Nanobody mutations against a lipocalin-like protein

The target was a lipocalin-like protein from Reichenbachiellaceae.

Target sequence: MLVLALLASCNSSGSDEPSPLIGKAEILTSGQATLSSVSIPNGSNVTSWTGFTIQFTGDENGGTYTTNAEADLYQTAVWKKSGTWAFGDEEGAVIIRDGNTAEPITVTKLSETSVEIEFAMTTALSSGRVDVVEGPWVFTFNF

Starting nanobody, numbered sequentially: EVQLVESGGGLVQAGGSLRLSCVASGITLSRHTIAWYRQPPGNERDWVATIFRGNADYADSVKGRFTVSRDNAKNTLYLQMNSLEPEDTATYYCWDLSNKIWGQGTLVTVSS

Structure prediction before any mutation:
């Protein structure tokens, strides 16, 4: 396994540096992540998130994700049951889900056991009812 | 050091076209999520468009009139603005989301 060699890199900035994306992708795709907390926008009606999970699959070039989002809880207004992801920068600080560049995800914390992400919603992902999803969301997951 | 430098602004008559440039250093633009914003006189900055790889999204007010594109060899982002209206008058900025860096801006004035 080469994971330790990537973690031991002494030089991580600039365009000619070893990419930090490999190590970050290995963490992100290490297994199913279970929601430990969510910050819900003021006034949102999508409030039940107990047991929510996400799993990223792929590598430093991106891939797919799956969730247990439930339509009956209106979670599908915020997360699809499945979709695509890619890092939106060279440092692994941004994720673009589903090619949606209007609502980029900021990776605010990433460790071997946890990830925290935030993004601002402007429109619900699902249709068929009026969902109040607008505003800042923060999701923290444990691996 | 990451820097973004906008250019190409100027005075143009309504119905006209203008192409703005954003030249980047310290990052590879094709690997970053970059946005165009604009600030009309006396108002807040408004999102205009964002691009990452082959995906671009636009504000409703500019959709169909503005197009973002990129020249990777020049590390330059473009905003092609067609069918300009006086309401498009603003200082235009490019924004690198991950480094949270603005350019200095370039002024576009659309006369009636």
């Amino acid at each position: 396994m080469l994971v330790l060699a990537l973690l031991a890199s002494c030089n991580s900035s600039g365009s000619d540096e070893p990419s930090p994306l490999i190590g970050k992708a290995e963490i992100l795709t290490s297994g199913q992540a279970t929601l430990s907390s969510v910050s819900i926008p003021n006034g949102s009606n999508v409030t039940s998130w107990t047991g929510f999970t996400i799993q990223f699959t792929g590598d430093e070039n991106g891939g797919t994700y799956t969730t247990n989002a439930e339509a009956d809880l209106y979670q599908t207004a915020v997360w699809k049951k499945s979709g695509t992801w890619a890092f939106g920068d060279e440092e692994g600080a941004v994720i673009i889900r589903d090619g949606n560049t209007a609502e980029p995800i900021t990776v605010t914390k990433l460790s071997e056991t946890s990830v925290e992400i935030e993004f601002a919603m402007t429109t619900a992902l699902s249709s068929g009812r009026v969902d109040v999803v607008e505003g800042p969301w923060v999701f923290t997951f444990n691996f | 050091e990451v820097q973004l430098v906008e250019s190409g602004g100027g005075l143009v008559q309504a119905g006209g076209s203008l192409r703005l440039s954003c030249v980047a250093s310290g990052i590879t633009l094709s690997r970053h999520t970059i946005a165009w914003y604009r600030q009309p006189p006396g108002n807040e900055r408004d999102w205009v468009a964002t691009i990452f790889r082959g995906n671009a999204d636009y504000a409703d007010s500019v959709k169909g009139r503005f197009t973002v594109s990129r020249d990777n060899a020049k590390n330059t982002l473009y905003l092609q603005m067609n069918s300009l209206e006086p309401e498009d008058t603003a200082t235009y900025y490019c924004w690198d989301l991950s480094n949270k860096i603005w350019g200095q801006g370039t002024l576009v004035t659309v006369s009636s």

All structures and binding outcomes here were computed, not measured.

Candidate 1. The prediction was that p.Ala56Glu greatly weakened binding. Ala56, in the binder's CDR2, had only grazed target Thr101, and the mutant could not be placed reliably. So small an original contact did not explain the loss.

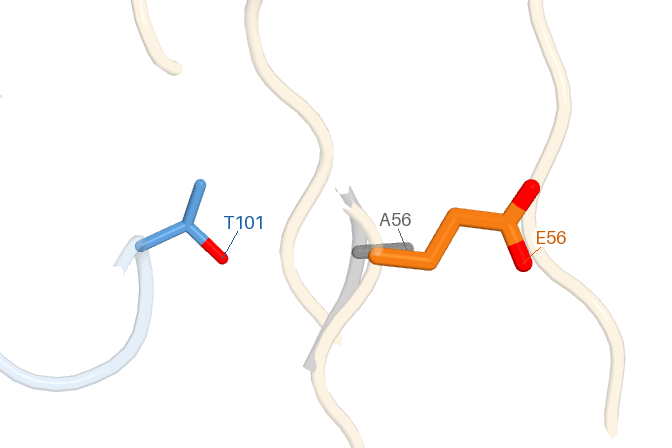
p.Ala56Glu overlaid on the earlier pose near target Thr101, with the old side chain gray, the new one orange and target residues blue. The close-ups each come from a single predicted structure, whose polar contacts are dashed; some don't hold up in repeat predictions, and the text doesn't count them.

Candidate 2. For p.Asp57Ala/p.Ser98Asn, predicted affinity fell far below the incumbent's. CDR2 Asp57 had hydrogen-bonded to target Thr101 and Ala102, and CDR3 Ser98 to target Asp89. No dependable pose emerged. Alanine lacks the carboxylate that engaged the target's loop, a plausible cost, though neither mutation was isolated.

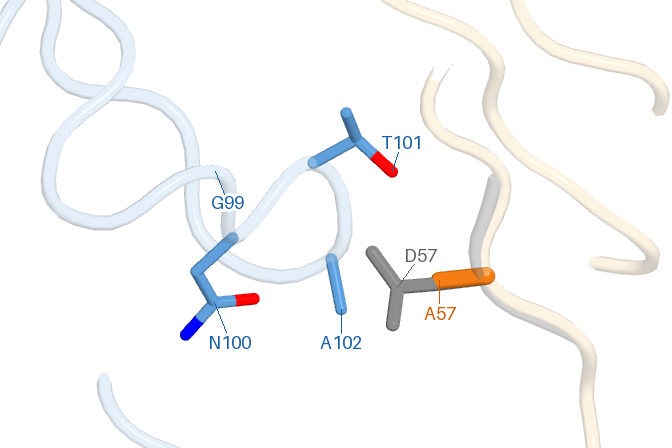
p.Asp57Ala overlaid on the earlier pose, with target Gly99 through Ala102.

Candidate 3. Carrying p.His32Phe/p.Phe52Tyr, the binder was expected to lose much of its affinity. CDR1 His32 had rested against target Asp89 and Glu90, and CDR2 Phe52 against target Phe87, Gly88 and Ile96. The mutant's pose was uncertain. Removing polar atoms beside acids or adding a hydroxyl at a hydrophobic patch could each have hurt.

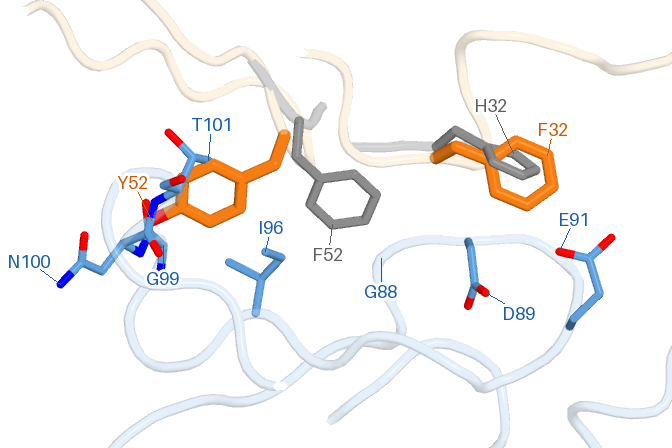
p.His32Phe/p.Phe52Tyr overlaid on the earlier pose, with target residues including Gly88, Asp89 and Ile96.

Candidate 4. Following p.Ala56Glu/p.Ser98Arg, the modelled binder bound more strongly and became the incumbent. Glu56 made no lasting contact. Arg98 replaced serine's hydrogen bond with salt bridges to target Asp89 and Glu91, and lay against target Ala93 and Val94. The pose shifted: binder Arg31 switched its backbone hydrogen bond from target Asp89 to Glu90, and binder Tyr37 gained a hydrogen bond to target Thr101. Since Glu56 alone had fared badly, Arg98 probably drove the gain, its charge suiting the acidic loop.

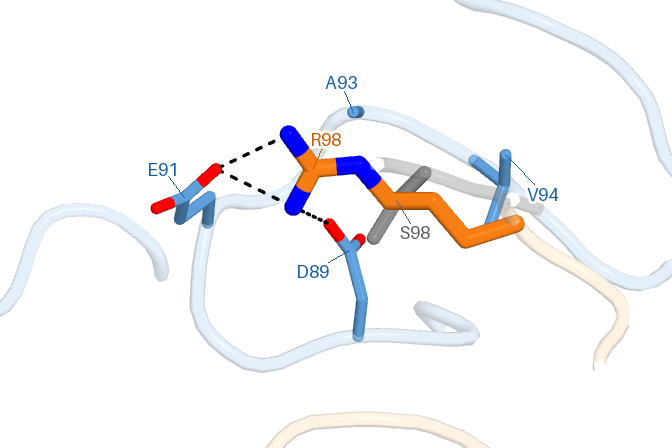
p.Ser98Arg with target Asp89, Glu91, Ala93 and Val94.

Candidate 5. The p.Thr33Pro variant's computed affinity was far lower than the incumbent's. CDR1 Thr33 had hydrogen-bonded to the backbone of target Gly88 through both its own backbone and its hydroxyl, while touching target Ile96. Proline has neither an amide hydrogen nor a hydroxyl, which may explain why no convincing pose was found.

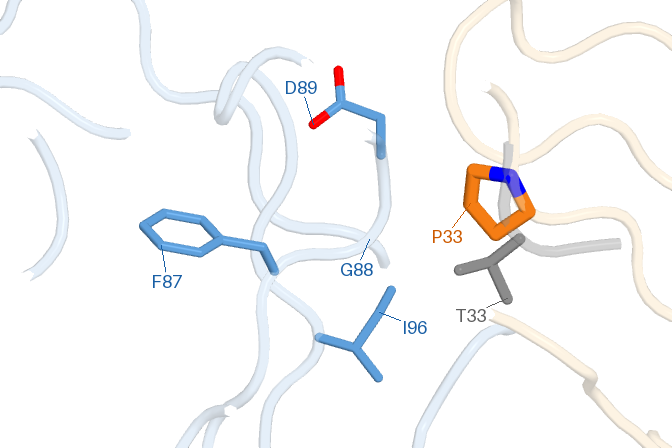
p.Thr33Pro with target Phe87, Gly88, Asp89 and Ile96.

Candidate 6. With p.Arg31Lys/p.Arg98Lys in place, predicted binding fell sharply. CDR1 Arg31 had lain against target Glu90 and bonded to its backbone, while Arg98 had paired with target Asp89 and Glu91. Both charges were preserved, yet the complex could not be modelled with confidence, and this pair could not show which mutation was responsible.

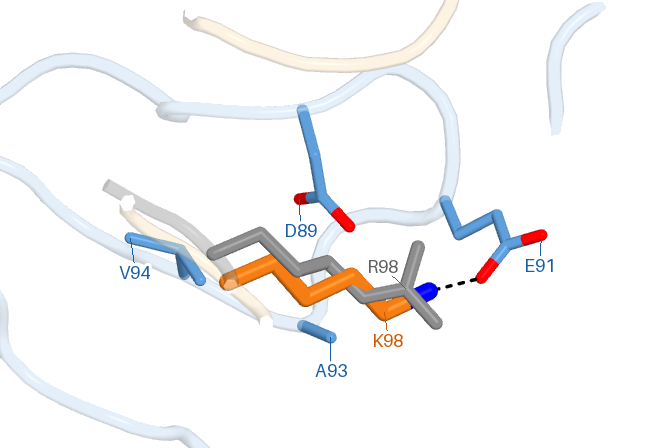
p.Arg98Lys with target Asp89, Glu91, Ala93 and Val94.

Candidate 7. The modelling suggested that p.Arg98Lys alone greatly weakened binding. Again there was no reliable pose, so this mutation could account for the preceding result. Lysine perhaps failed to reproduce the fit of arginine's flat guanidinium among target Asp89, Glu91, Ala93 and Val94. Positive charge alone was evidently insufficient.

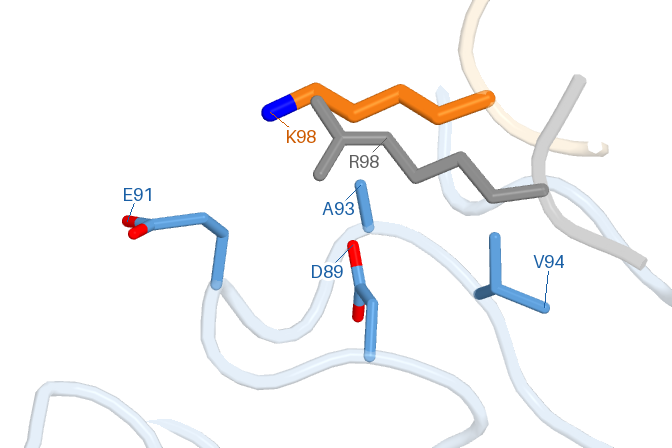
p.Arg98Lys beside target Asp89, Glu91, Ala93 and Val94.

Candidate 8. For p.Leu97Val, predicted affinity increased, and this variant became the incumbent. In CDR3, Val97 touched the same target residues as leucine had: Ile96, Thr101 and Pro104. Binder Ala35 and Trp95 gained packing against target Thr101, while Arg98 lost its packing against target Glu91. The shorter hydrophobic side chain may have let its neighbours settle closer.

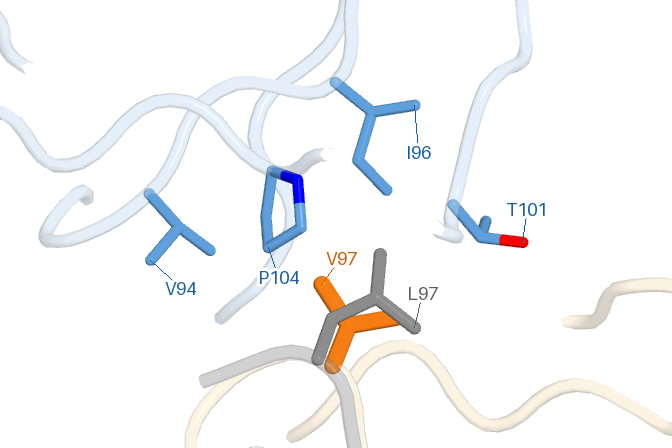
p.Leu97Val with target Val94, Ile96, Thr101 and Pro104.

Candidate 9. Given p.Arg31His/p.Trp95Ser, the binder's affinity was expected to fall steeply. His31 kept arginine's contacts with target Glu90 but lost a salt bridge to target Glu91. CDR3 Trp95 had packed against target Thr101 and hydrogen-bonded to its backbone, whereas the much smaller Ser95 made no consistent contact. Binder Tyr37 also lost touch with target Ala102. Either mutation could have contributed.

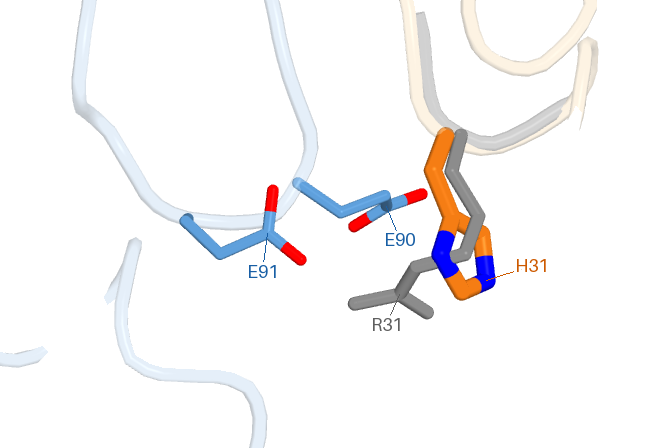
p.Arg31His with target Glu90 and Glu91.

Candidate 10. After p.Glu56Thr/p.Arg98Ala, the binder was predicted to bind more strongly and replaced the incumbent. Thr56 brushed target Thr101, where glutamate had made no stable contact. Ala98 gave up both salt bridges and simply rested against target Asp89. The pose shifted, with binder Arg31 losing its bonds to target Glu90 and Glu91, and binder His32 gaining packing against target Asp89 and Glu90 plus a hydrogen bond to the latter. The salt bridges were thus dispensable here. Removing an acid near an acidic target and making room at binder position 98 might both have helped, but their effects were not separated.

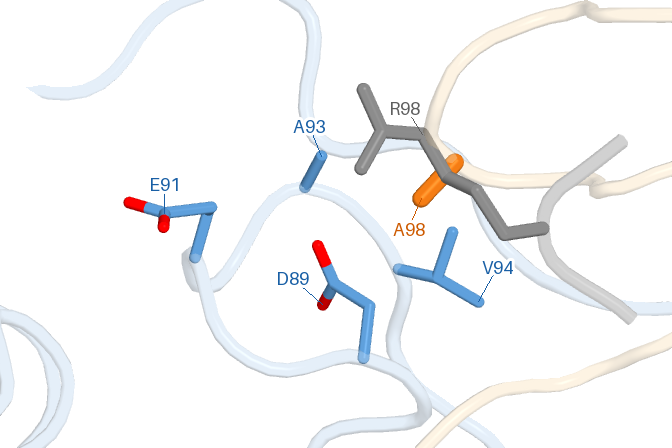
p.Arg98Ala with target Asp89, Glu91, Ala93 and Val94.

Candidate 11. The p.Ile27Phe/p.Asp57Leu variant appeared, by prediction, to have far lower affinity than the incumbent, and it lacked a trustworthy pose. CDR1 Ile27 had scarcely reached target Glu90, whereas Asp57 had hydrogen-bonded to target Thr101 and Ala102. Leucine's side chain cannot make such bonds. As in candidate 2, losing Asp57 was the likelier cause, although the bulkier Phe27 could not be excluded.

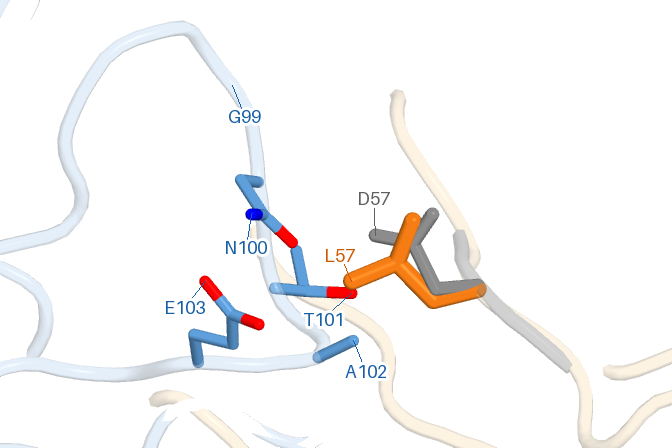
p.Asp57Leu overlaid on the earlier pose, with target Gly99 through Glu103.

Candidate 12. With p.Ile27Val/p.Arg31Lys in place, computed binding stayed about level, and the incumbent remained. Val27, like isoleucine, only skimmed target Glu90. Lys31 kept arginine's packing against that glutamate but lost a backbone hydrogen bond to target Asp89. These conservative changes seemed tolerable together.

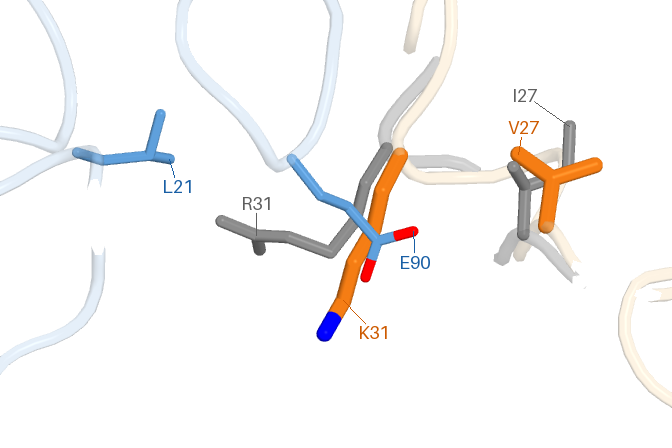
p.Ile27Val/p.Arg31Lys with target Leu21 and Glu90.

Candidate 13. The prediction was that p.Thr28Ile left binding essentially unchanged, so it was not kept. CDR1 Thr28 had hydrogen-bonded to target Glu90 through its backbone. Ile28 retained that bond and added packing against the same residue, suggesting that the backbone mattered more than the side chain.

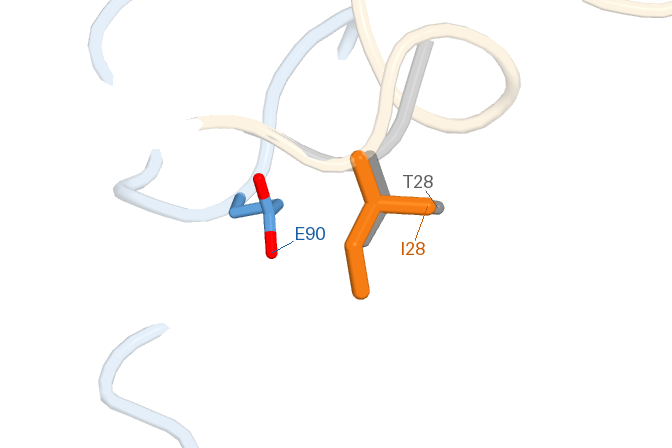
p.Thr28Ile with target Glu90.

Candidate 14. For p.Thr33Lys, modelled affinity decreased relative to the incumbent. Lys33 kept the backbone pairing with target Gly88 and packed against it, but lost threonine's hydroxyl bond and its contact with target Ile96. The pose shifted and binder His32 lost its contacts with target Asp89 and Glu90. Binder Arg31 regained its bonds to target Glu90 and Glu91, apparently without compensating. The surviving backbone pairing may explain why lysine cost less than proline had.

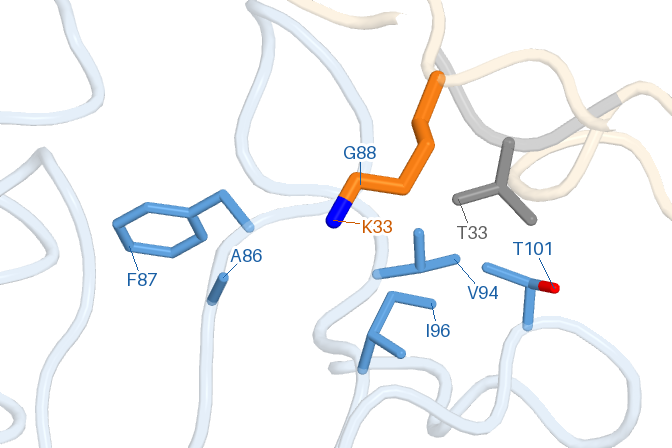
p.Thr33Lys with target residues including Gly88, Val94 and Ile96.

Candidate 15. With p.Thr28His, the binder's affinity was expected to hold roughly steady, and the incumbent was retained. His28 preserved the backbone hydrogen bond to target Glu90 and added packing and a side-chain hydrogen bond to it. The extra contacts brought no clear benefit, perhaps because water competes for this loop glutamate.

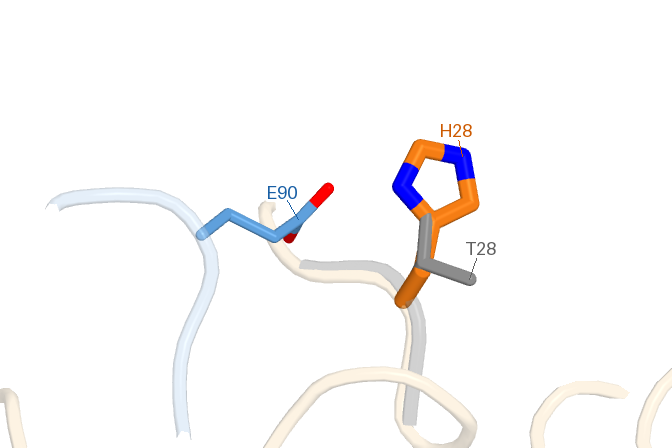
p.Thr28His with target Glu90.

The best design overall was candidate 10, carrying p.Ala56Thr/p.Leu97Val/p.Ser98Ala relative to the start. It was predicted to bind far better than the starting nanobody, with a confidently modelled interface.

Final sequence: EVQLVESGGGLVQAGGSLRLSCVASGITLSRHTIAWYRQPPGNERDWVATIFRGNTDYADSVKGRFTVSRDNAKNTLYLQMNSLEPEDTATYYCWDVANKIWGQGTLVTVSS

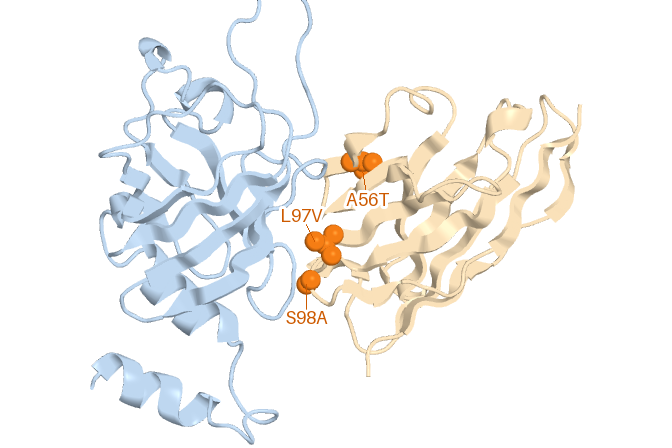
The final complex, with the target pale blue, the binder pale orange and side chains differing from the start as orange spheres.

The predictions favored a binder that gripped two target loops and covered the hydrophobic strand residues between them. At target Gly88 through Glu90, they favored binder Thr33, with its backbone and hydroxyl bonds, and the polar ring of His32, supported by Arg31 and the backbone of residue 28. At target Thr101 and Ala102, they favored the hydrogen-bonding Asp57, alongside binder Thr50 and Trp47. Between these sites, they favored nonpolar side chains: binder Phe52 over target Phe87 and Ile96, and a compact Val97 against target Val94 and Pro104. Small, uncharged Thr56 and Ala98 did best as a pair, while binder position 28 accepted varied side chains.

The predictions argued against proline or lysine at binder position 33, lysine at 98, and glutamate at 56 without a compensating change. Replacing binder Asp57, His32, Phe52 or Trp95 also looked risky, although each was changed only alongside another mutation. Despite the target's acidity, added positive charge was no dependable route to higher predicted affinity.